Client: The target is the bacterial RNA polymerase sigma-70 region 4 domain-containing protein: MSWRIETLIINRLSLKEEHDLESDDYNNLLIIEKKAKELYELRILSTLEAKILNSFSNGSTLIDISKEIPLSKETIILFFRRACEKIAFCLGGEFTDFGTVDDLVDKYSLTEEQTNNLITYMNSEYKHKLSRIKNK

The starting design is a 76-residue minibinder: MIKLTKEDLGEVAYLIAWQFRKLIEKEGDKFSEEKKKELKEYFEKLIKDIFKIDGNEVTEEDLKILKKLKKFAFGE

A model of the two together, with the target as the first chain:
């Protein structure tokens, strides 16, 4: 599921250059970018995840990034996928296959801080959605 | 161009520790005590190499973190 977000991030410059404001891909990219900034500010995305995410979003290839960061390509990919999966999980719905925070923690080895911040975020989002349903 | 901070390097070390933990949980029964010792030594080398990225030196604080990560990875 994160591959949809990965693809949009990798193609960001092309999507922005075309400016098709009615395309689903462009609209999803805007949603993803907003969510990524929010999750970074909440310390759900780590600084390393944000650096790698930004490099891909600015058109750098995996090869380019592996020359700039002294980490294996496999490690770089894992951090990129983990960042995208966190975004997917917080967007919910068709973006993610994970049902719980624990499933995400187990697959991508989230730190205790990242896990706690994610739980706090999800609890806040649930209360918002529940309140809106009751008022309707 | 991309500079890794100490926090970044610590996160890579944590990821490696988790990978070893999963390996031990799935295949630990297949390893002799001698093989486990070799894996622990290899793990220590990997983590120290991560701490040395960008010319850094392994500090006493790094060694404390390594000890914790080793216990986490190998279930000790």

Where does it sit?

Consultant: All structures and outcomes here are computed, not measured. The binder's opening loop and first helix lie along a hydrophobic patch formed by the target's Leu48, Ile69, Leu71, Leu78 and Phe79. The target's Lys51 and Arg82 offer positive charges, and its stretch from Asp106 to Thr111 offers hydrogen bonds. Each round is compared with the reference, the best design so far.

Client: Round one makes L4N, L15M and I53V. Binder Leu4 packs against target Ile69, Pro70 and Leu71, Leu15 against Leu78 and Phe79, and Ile53 against Pro70. What happens?

Consultant: The predicted loss is large, with no reliable binding position. Polar asparagine may suit Leu4's greasy surroundings poorly, but the three mutations aren't separated.

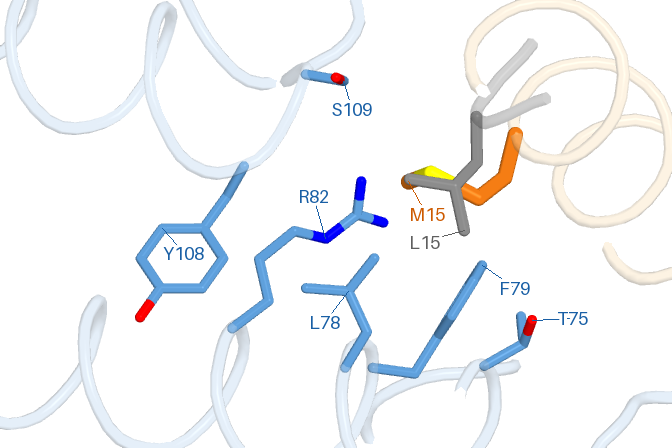
L15M near target Leu78 and Phe79, with the old side chain gray, the new one orange and target residues blue. Throughout, dashed lines are the polar contacts of just the one model drawn; only those that persist from model to model count as bonds in the text.

Client: What about L15M with W18H, where binder Trp18 rests on target Ser109?

Consultant: The modelled interaction gets stronger, and this becomes the reference. His18 keeps the Ser109 contact, while Met15 keeps Leu78 and Phe79 and adds Arg82 and Ser109. Methionine's flexible reach may help, though the two mutations share the credit.

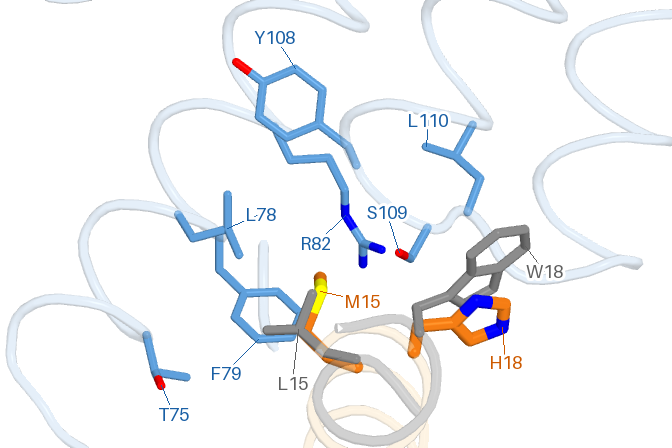
L15M and W18H with target Leu78, Phe79, Arg82 and Ser109.

Client: And K22R? Binder Lys22 hydrogen-bonds to the backbone of target Asp106.

Consultant: The prediction is essentially unchanged, so lysine stays. Arginine keeps that bond and adds others to the target's Lys107 backbone and Ser109, while binder Tyr14 also meets Ser109. Extra contacts need not bring a gain.

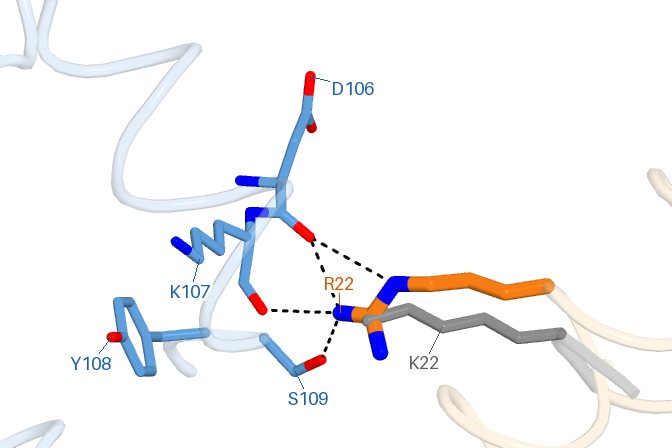
K22R beside target Asp106, Lys107 and Ser109.

Client: Round four pairs D8W with H18T. Binder Asp8 forms a salt bridge with target Lys51, touches Leu48 and hydrogen-bonds to its backbone. His18 touches Ser109.

Consultant: That is expected to be a far weaker binder, with no dependable placement. Tryptophan is bulky and cannot make the salt bridge, a plausible cause, although H18T may contribute.

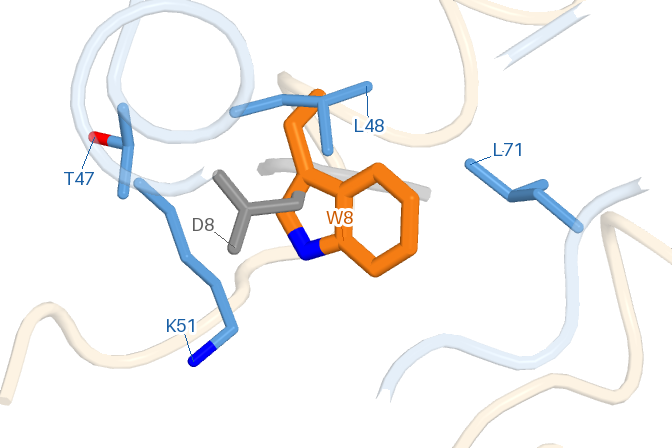
D8W beside target Leu48 and Lys51.

Client: How do E7Y and K22F fare? Binder Glu7 pairs with target Arg43, and Lys22 has its backbone bond to Asp106.

Consultant: The modelled interaction gets much weaker, and the docking becomes uncertain. Both mutations trade a charge for an aromatic ring, probably sacrificing polar contacts.

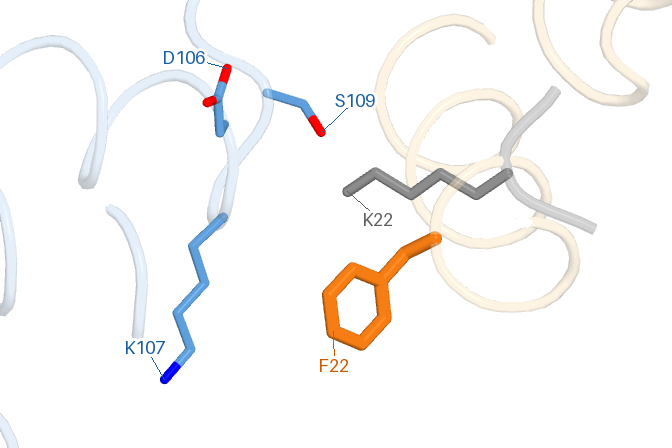
K22F near target Asp106, Lys107 and Ser109.

Client: L4Y alone? In the reference, binder Leu4 lies against target Ile69 and Leu71.

Consultant: This one mutation brings a large predicted loss and leaves no convincing complex. Along with the asparagine variant, it suggests a spot that wants leucine's shape and nonpolar character.

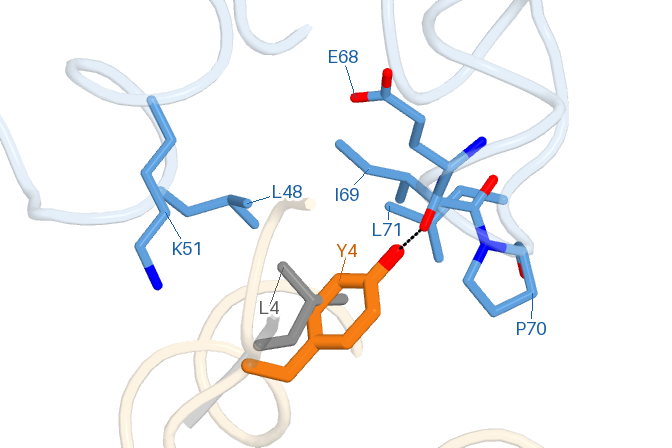
L4Y among target Ile69, Pro70 and Leu71.

Client: Round seven combines I2V, D8N and I53V. Binder Ile2 touches target Glu68 and Ile69, Asp8 holds Leu48 and Lys51, and Ile53 touches Pro70.

Consultant: Predicted binding falls sharply, without a trustworthy arrangement. Asparagine keeps aspartate's size but drops its charge, so the Lys51 salt bridge is again a suspect, alongside the two shortened side chains.

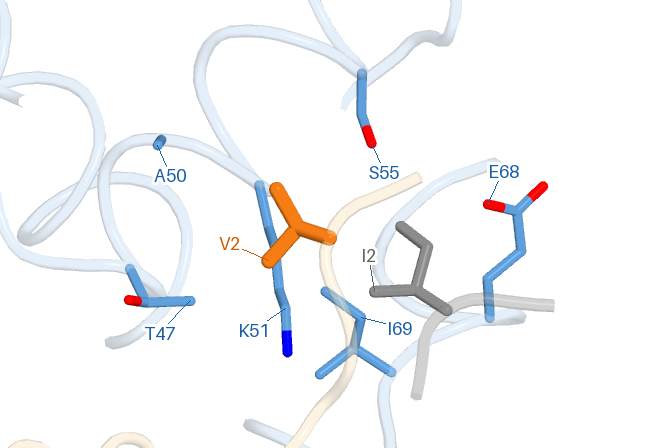
I2V near target Glu68 and Ile69, with the variant laid onto the earlier design's pose.

Client: And I2V by itself, at that same contact with target Glu68 and Ile69?

Consultant: The modelled interaction holds about level, and the reference stays. Val2 keeps both neighbours, touches Lys51 and makes a backbone-to-backbone hydrogen bond with Glu68. That points to D8N, I53V or the combination in the previous round.

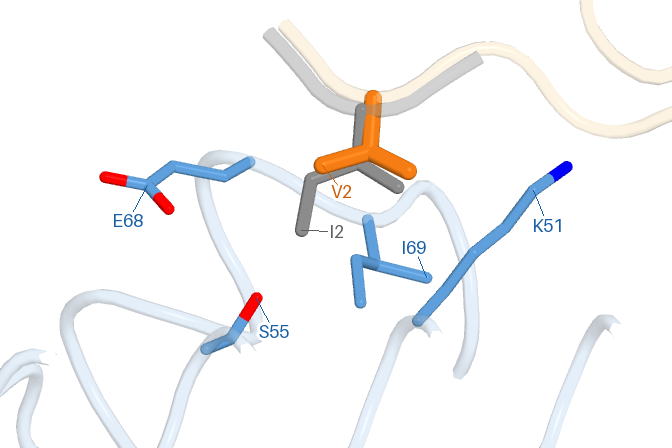
I2V with target Lys51, Glu68 and Ile69.

Client: What of T5I, V12Y and Y14E? Binder Thr5 grazes target Lys51, Val12 packs against Leu71 and Phe79, and Tyr14 touches Thr111 and bonds to Leu110's backbone.

Consultant: Expect a much weaker binder, with no settled position. Tyrosine may be too big for Val12's space, and glutamate gives up Tyr14's ring, but neither is isolated.

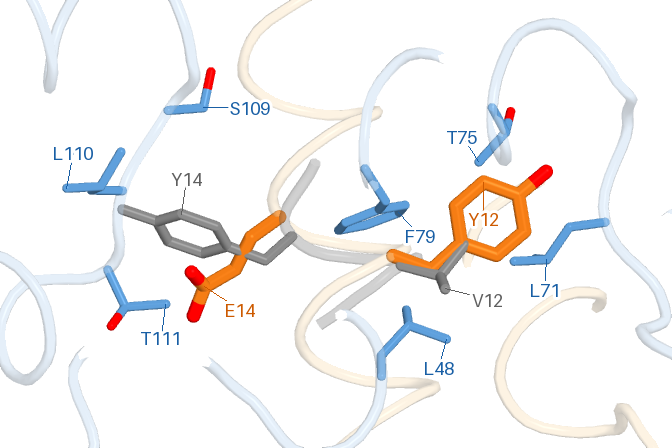
V12Y and Y14E near target Leu71, Phe79, Leu110 and Thr111.

Client: Round ten is F51K. Binder Phe51, in the second helix, makes no consistent contact with the target.

Consultant: It gives a predicted gain and is carried forward. The new lysine makes no lasting contact either, but binder Met15 now touches target Tyr108, and binder Gln19 hydrogen-bonds to Ser109 and the Lys107 backbone. The binder's Ile2 loses its packing with Glu68, Glu7 its Arg43 salt bridge, and Tyr14 its Leu110 bond. The effect seems indirect, perhaps a shift in how the helices sit.

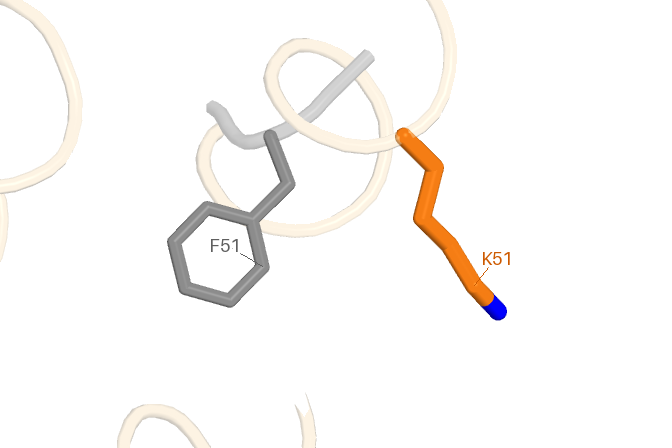
F51K, with no target residue close enough to draw.

Client: K3R, T5D and E11V? Binder Lys3 has a backbone hydrogen bond to target Lys51, which Thr5 brushes. Glu11 pairs with Arg82, bonds to Ser46 and Gln114, and touches Phe79, though it lies near the like-charged Glu49.

Consultant: A large loss is predicted, and the binder finds no credible placement. Valine can make none of Glu11's polar contacts, making it the likeliest of three suspects.

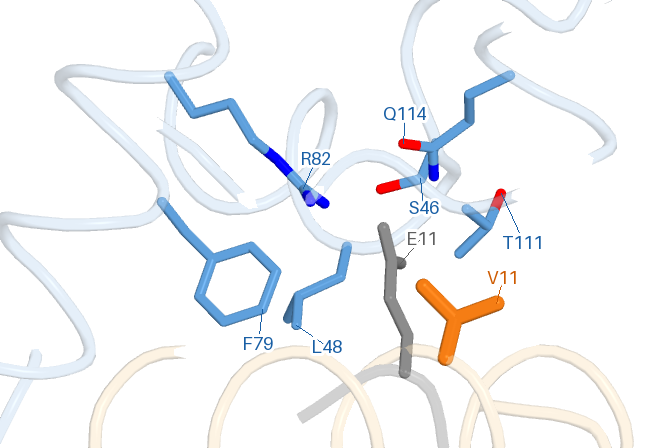
E11V near target Ser46, Arg82 and Gln114, with the variant laid onto the earlier design's pose.

Client: Then V12S, M15K and K22E? Binder Val12 touches target Leu71 and Phe79; Met15 touches Leu78, Phe79, Arg82 and Tyr108; Lys22 bonds to Asp106's backbone.

Consultant: The modelled interaction weakens drastically, leaving the docking unresolved. Each could hurt: serine gives up hydrophobic packing, lysine brings positive charge toward Arg82, and glutamate brings negative charge toward Asp106.

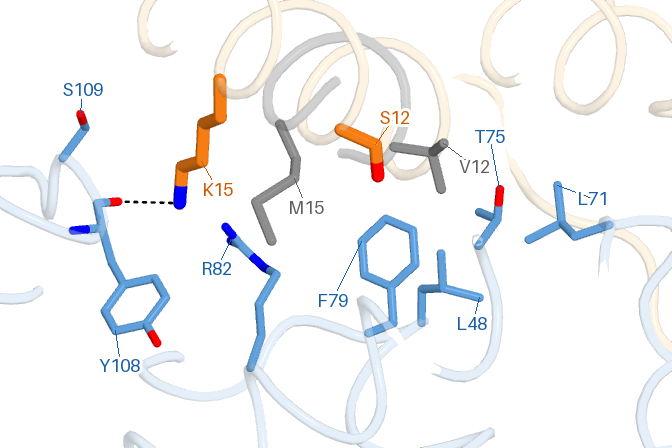
M15K and V12S near target Leu71, Phe79 and Arg82.

Client: What does I16M do? Binder Ile16 only skims target Thr75.

Consultant: It makes little predicted difference and isn't kept. Met16 lightly touches Thr75 and Leu78, while binder Tyr42 loses its packing with target Ser72. The position appears peripheral.

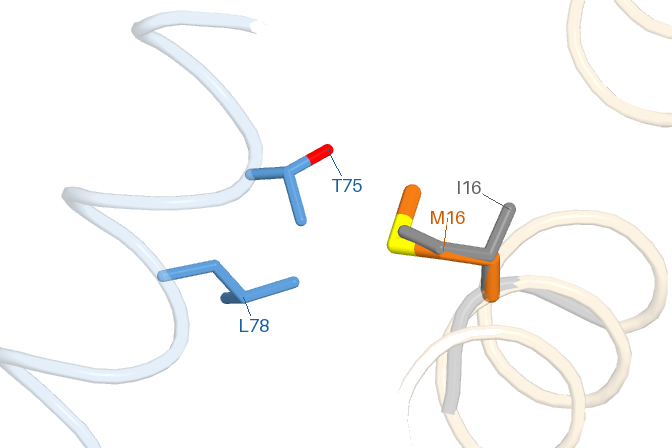
I16M near target Thr75 and Leu78.

Client: Round fourteen makes M1R, I2M and L4A. Binder Met1 rests on target Glu68. Ile2 touches Lys51, Ile65 and Ile69, with a backbone bond to Glu68, and Leu4 touches Ile69 and Leu71.

Consultant: This is expected to be a weaker binder, though it still docks. Arg1 hardly reaches Glu68, Met2 keeps only Lys51 and Ile69, and Ala4 touches just Pro70. Binder Val12 gains target Thr75, while Met15 loses Tyr108. Thinner packing along the opening loop probably explains the drop.

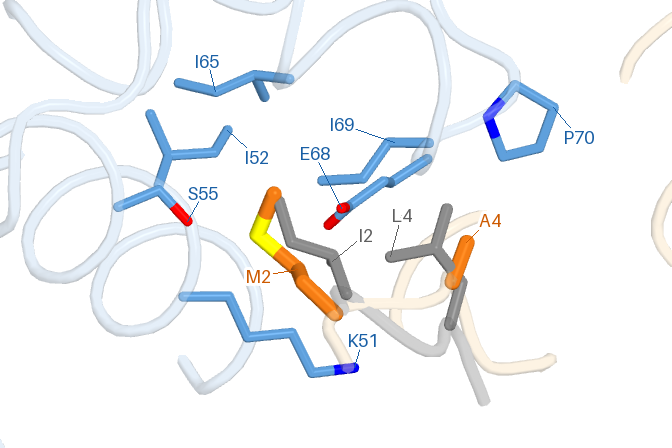
I2M and L4A near target Lys51, Ile65, Ile69 and Pro70.

Client: How about K3Y, E11Q and Y14F? Binder Lys3 has its backbone bond to target Lys51, Glu11 its network with Ser46, Arg82 and Gln114, and Tyr14 its packing against Thr111.

Consultant: The predicted loss is severe, with no reliable complex. Glutamine can hydrogen-bond but cannot form the Arg82 salt bridge. As with valine, the missing charge may matter, though other mutations accompany both.

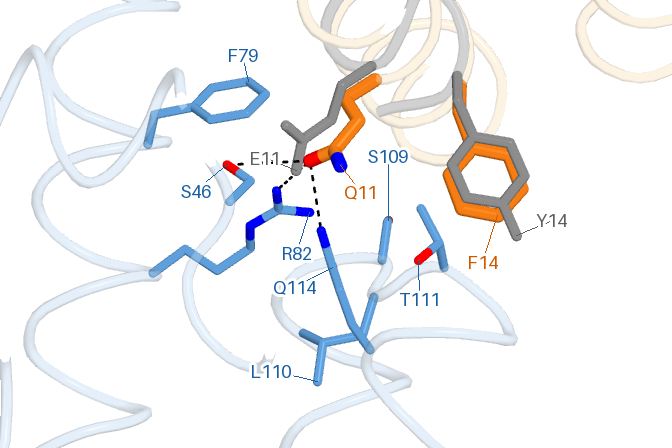
E11Q and Y14F near target Ser46, Arg82, Thr111 and Gln114.

Client: And L23K, E38K and Y42E? Binder Leu23 and Glu38 have no persistent target contact. Tyr42 touches target Ser72 and hydrogen-bonds to Thr75.

Consultant: Together they strengthen the modelled interaction and form the new reference. Glu42 hydrogen-bonds to Thr75 and to both the side chain and backbone of Ser72. A carboxylate suits these donors, which may explain the gain. Neither new lysine holds the target, but indirect contributions remain possible.

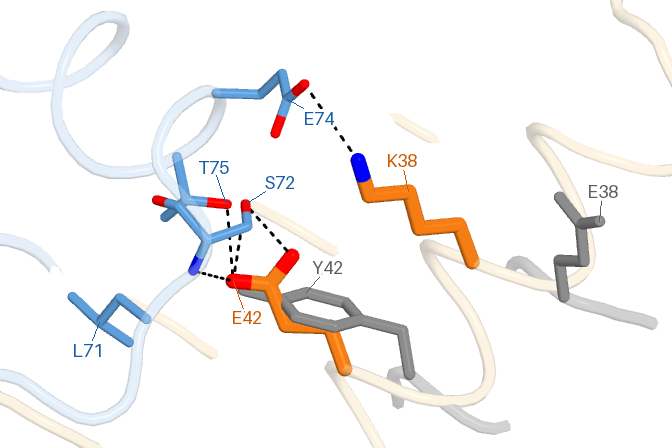
Y42E and E38K, with target Ser72, Glu74 and Thr75.

Client: N56D? Binder Asn56 is in a loop without regular target contact.

Consultant: Predicted binding stays about the same, so the reference stands. Aspartate makes no steady contact either, which fits.

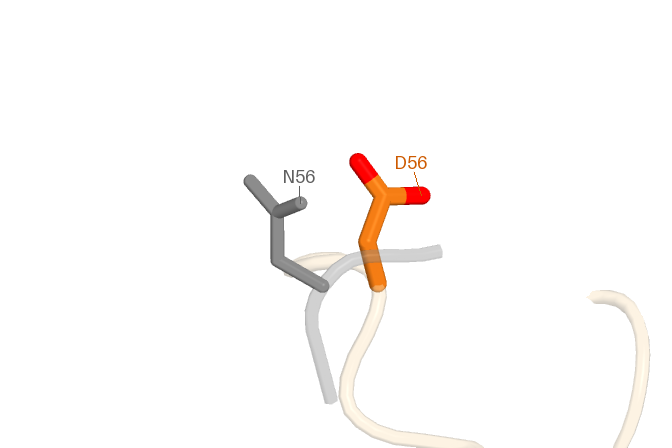
N56D, with no target residue near enough to show.

Client: What if N56D comes with G28N and F31Y? Binder Gly28 and Phe31 are also loop residues that don't hold the target.

Consultant: The modelled interaction gets far weaker, and the reference stays. None of the new residues engages the target, so contacts don't explain it. Since N56D alone is neutral, the other two may disturb the binder's own loop.

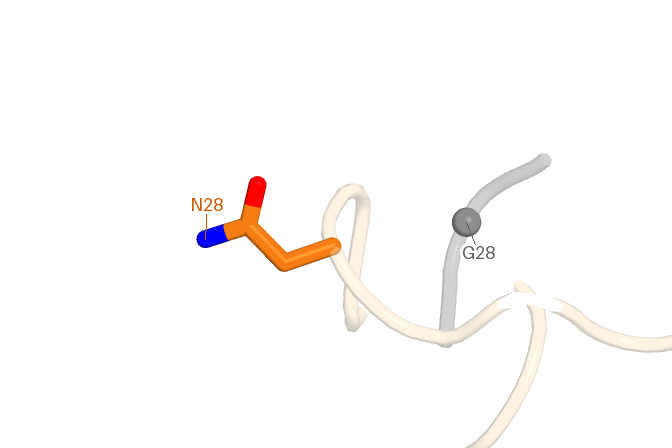
G28N, with the old binder laid onto the new pose and no target residue close enough to draw.

Client: Which design comes out best?

Consultant: The one from round sixteen, carrying L15M, W18H, L23K, E38K, Y42E and F51K. It is expected to be a much stronger binder than the start, and its interface is modelled with confidence: MIKLTKEDLGEVAYMIAHQFRKKIEKEGDKFSEEKKKKLKEEFEKLIKDIKKIDGNEVTEEDLKILKKLKKFAFGE

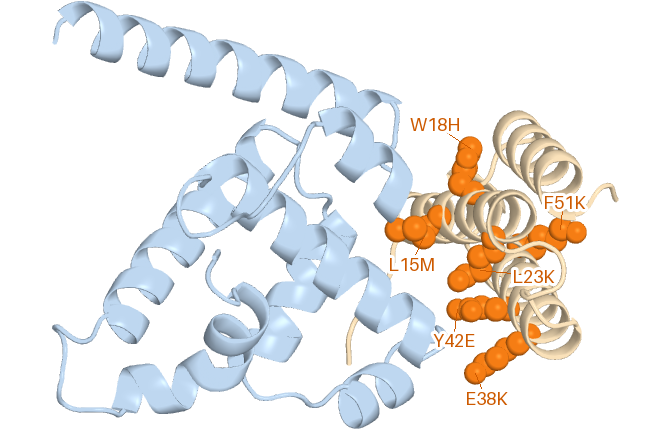
The final complex, with the target pale blue, the binder pale orange and side chains that differ from the start as orange spheres.

Client: So what does this target want?

Consultant: The predictions favor a hydrophobic strip on the binder: Leu4 against target Ile69, Pro70 and Leu71, compact Val12 against Leu71 and Phe79, and flexible Met15 against Leu78, Phe79, Arg82 and Tyr108. Position 2 takes isoleucine or valine.

They also favor acids at binder positions 8 and 11, facing target Lys51 and Arg82, and Glu42 beside Ser72 and Thr75. The binder's Gln19, Lys22 and Lys26 supply polar contacts to the target's Asp106, Lys107 and Ser109, and arginine serves about equally at 22. Lysine at binder position 51 appears to help indirectly.

The predictions argue against replacing binder Leu4, neutralizing Asp8 or Glu11, putting polar or bulky residues at 12, and removing the positive charge at 22. Of these, only position 4 has a loss from a single mutation behind it. Even loops away from the target call for caution.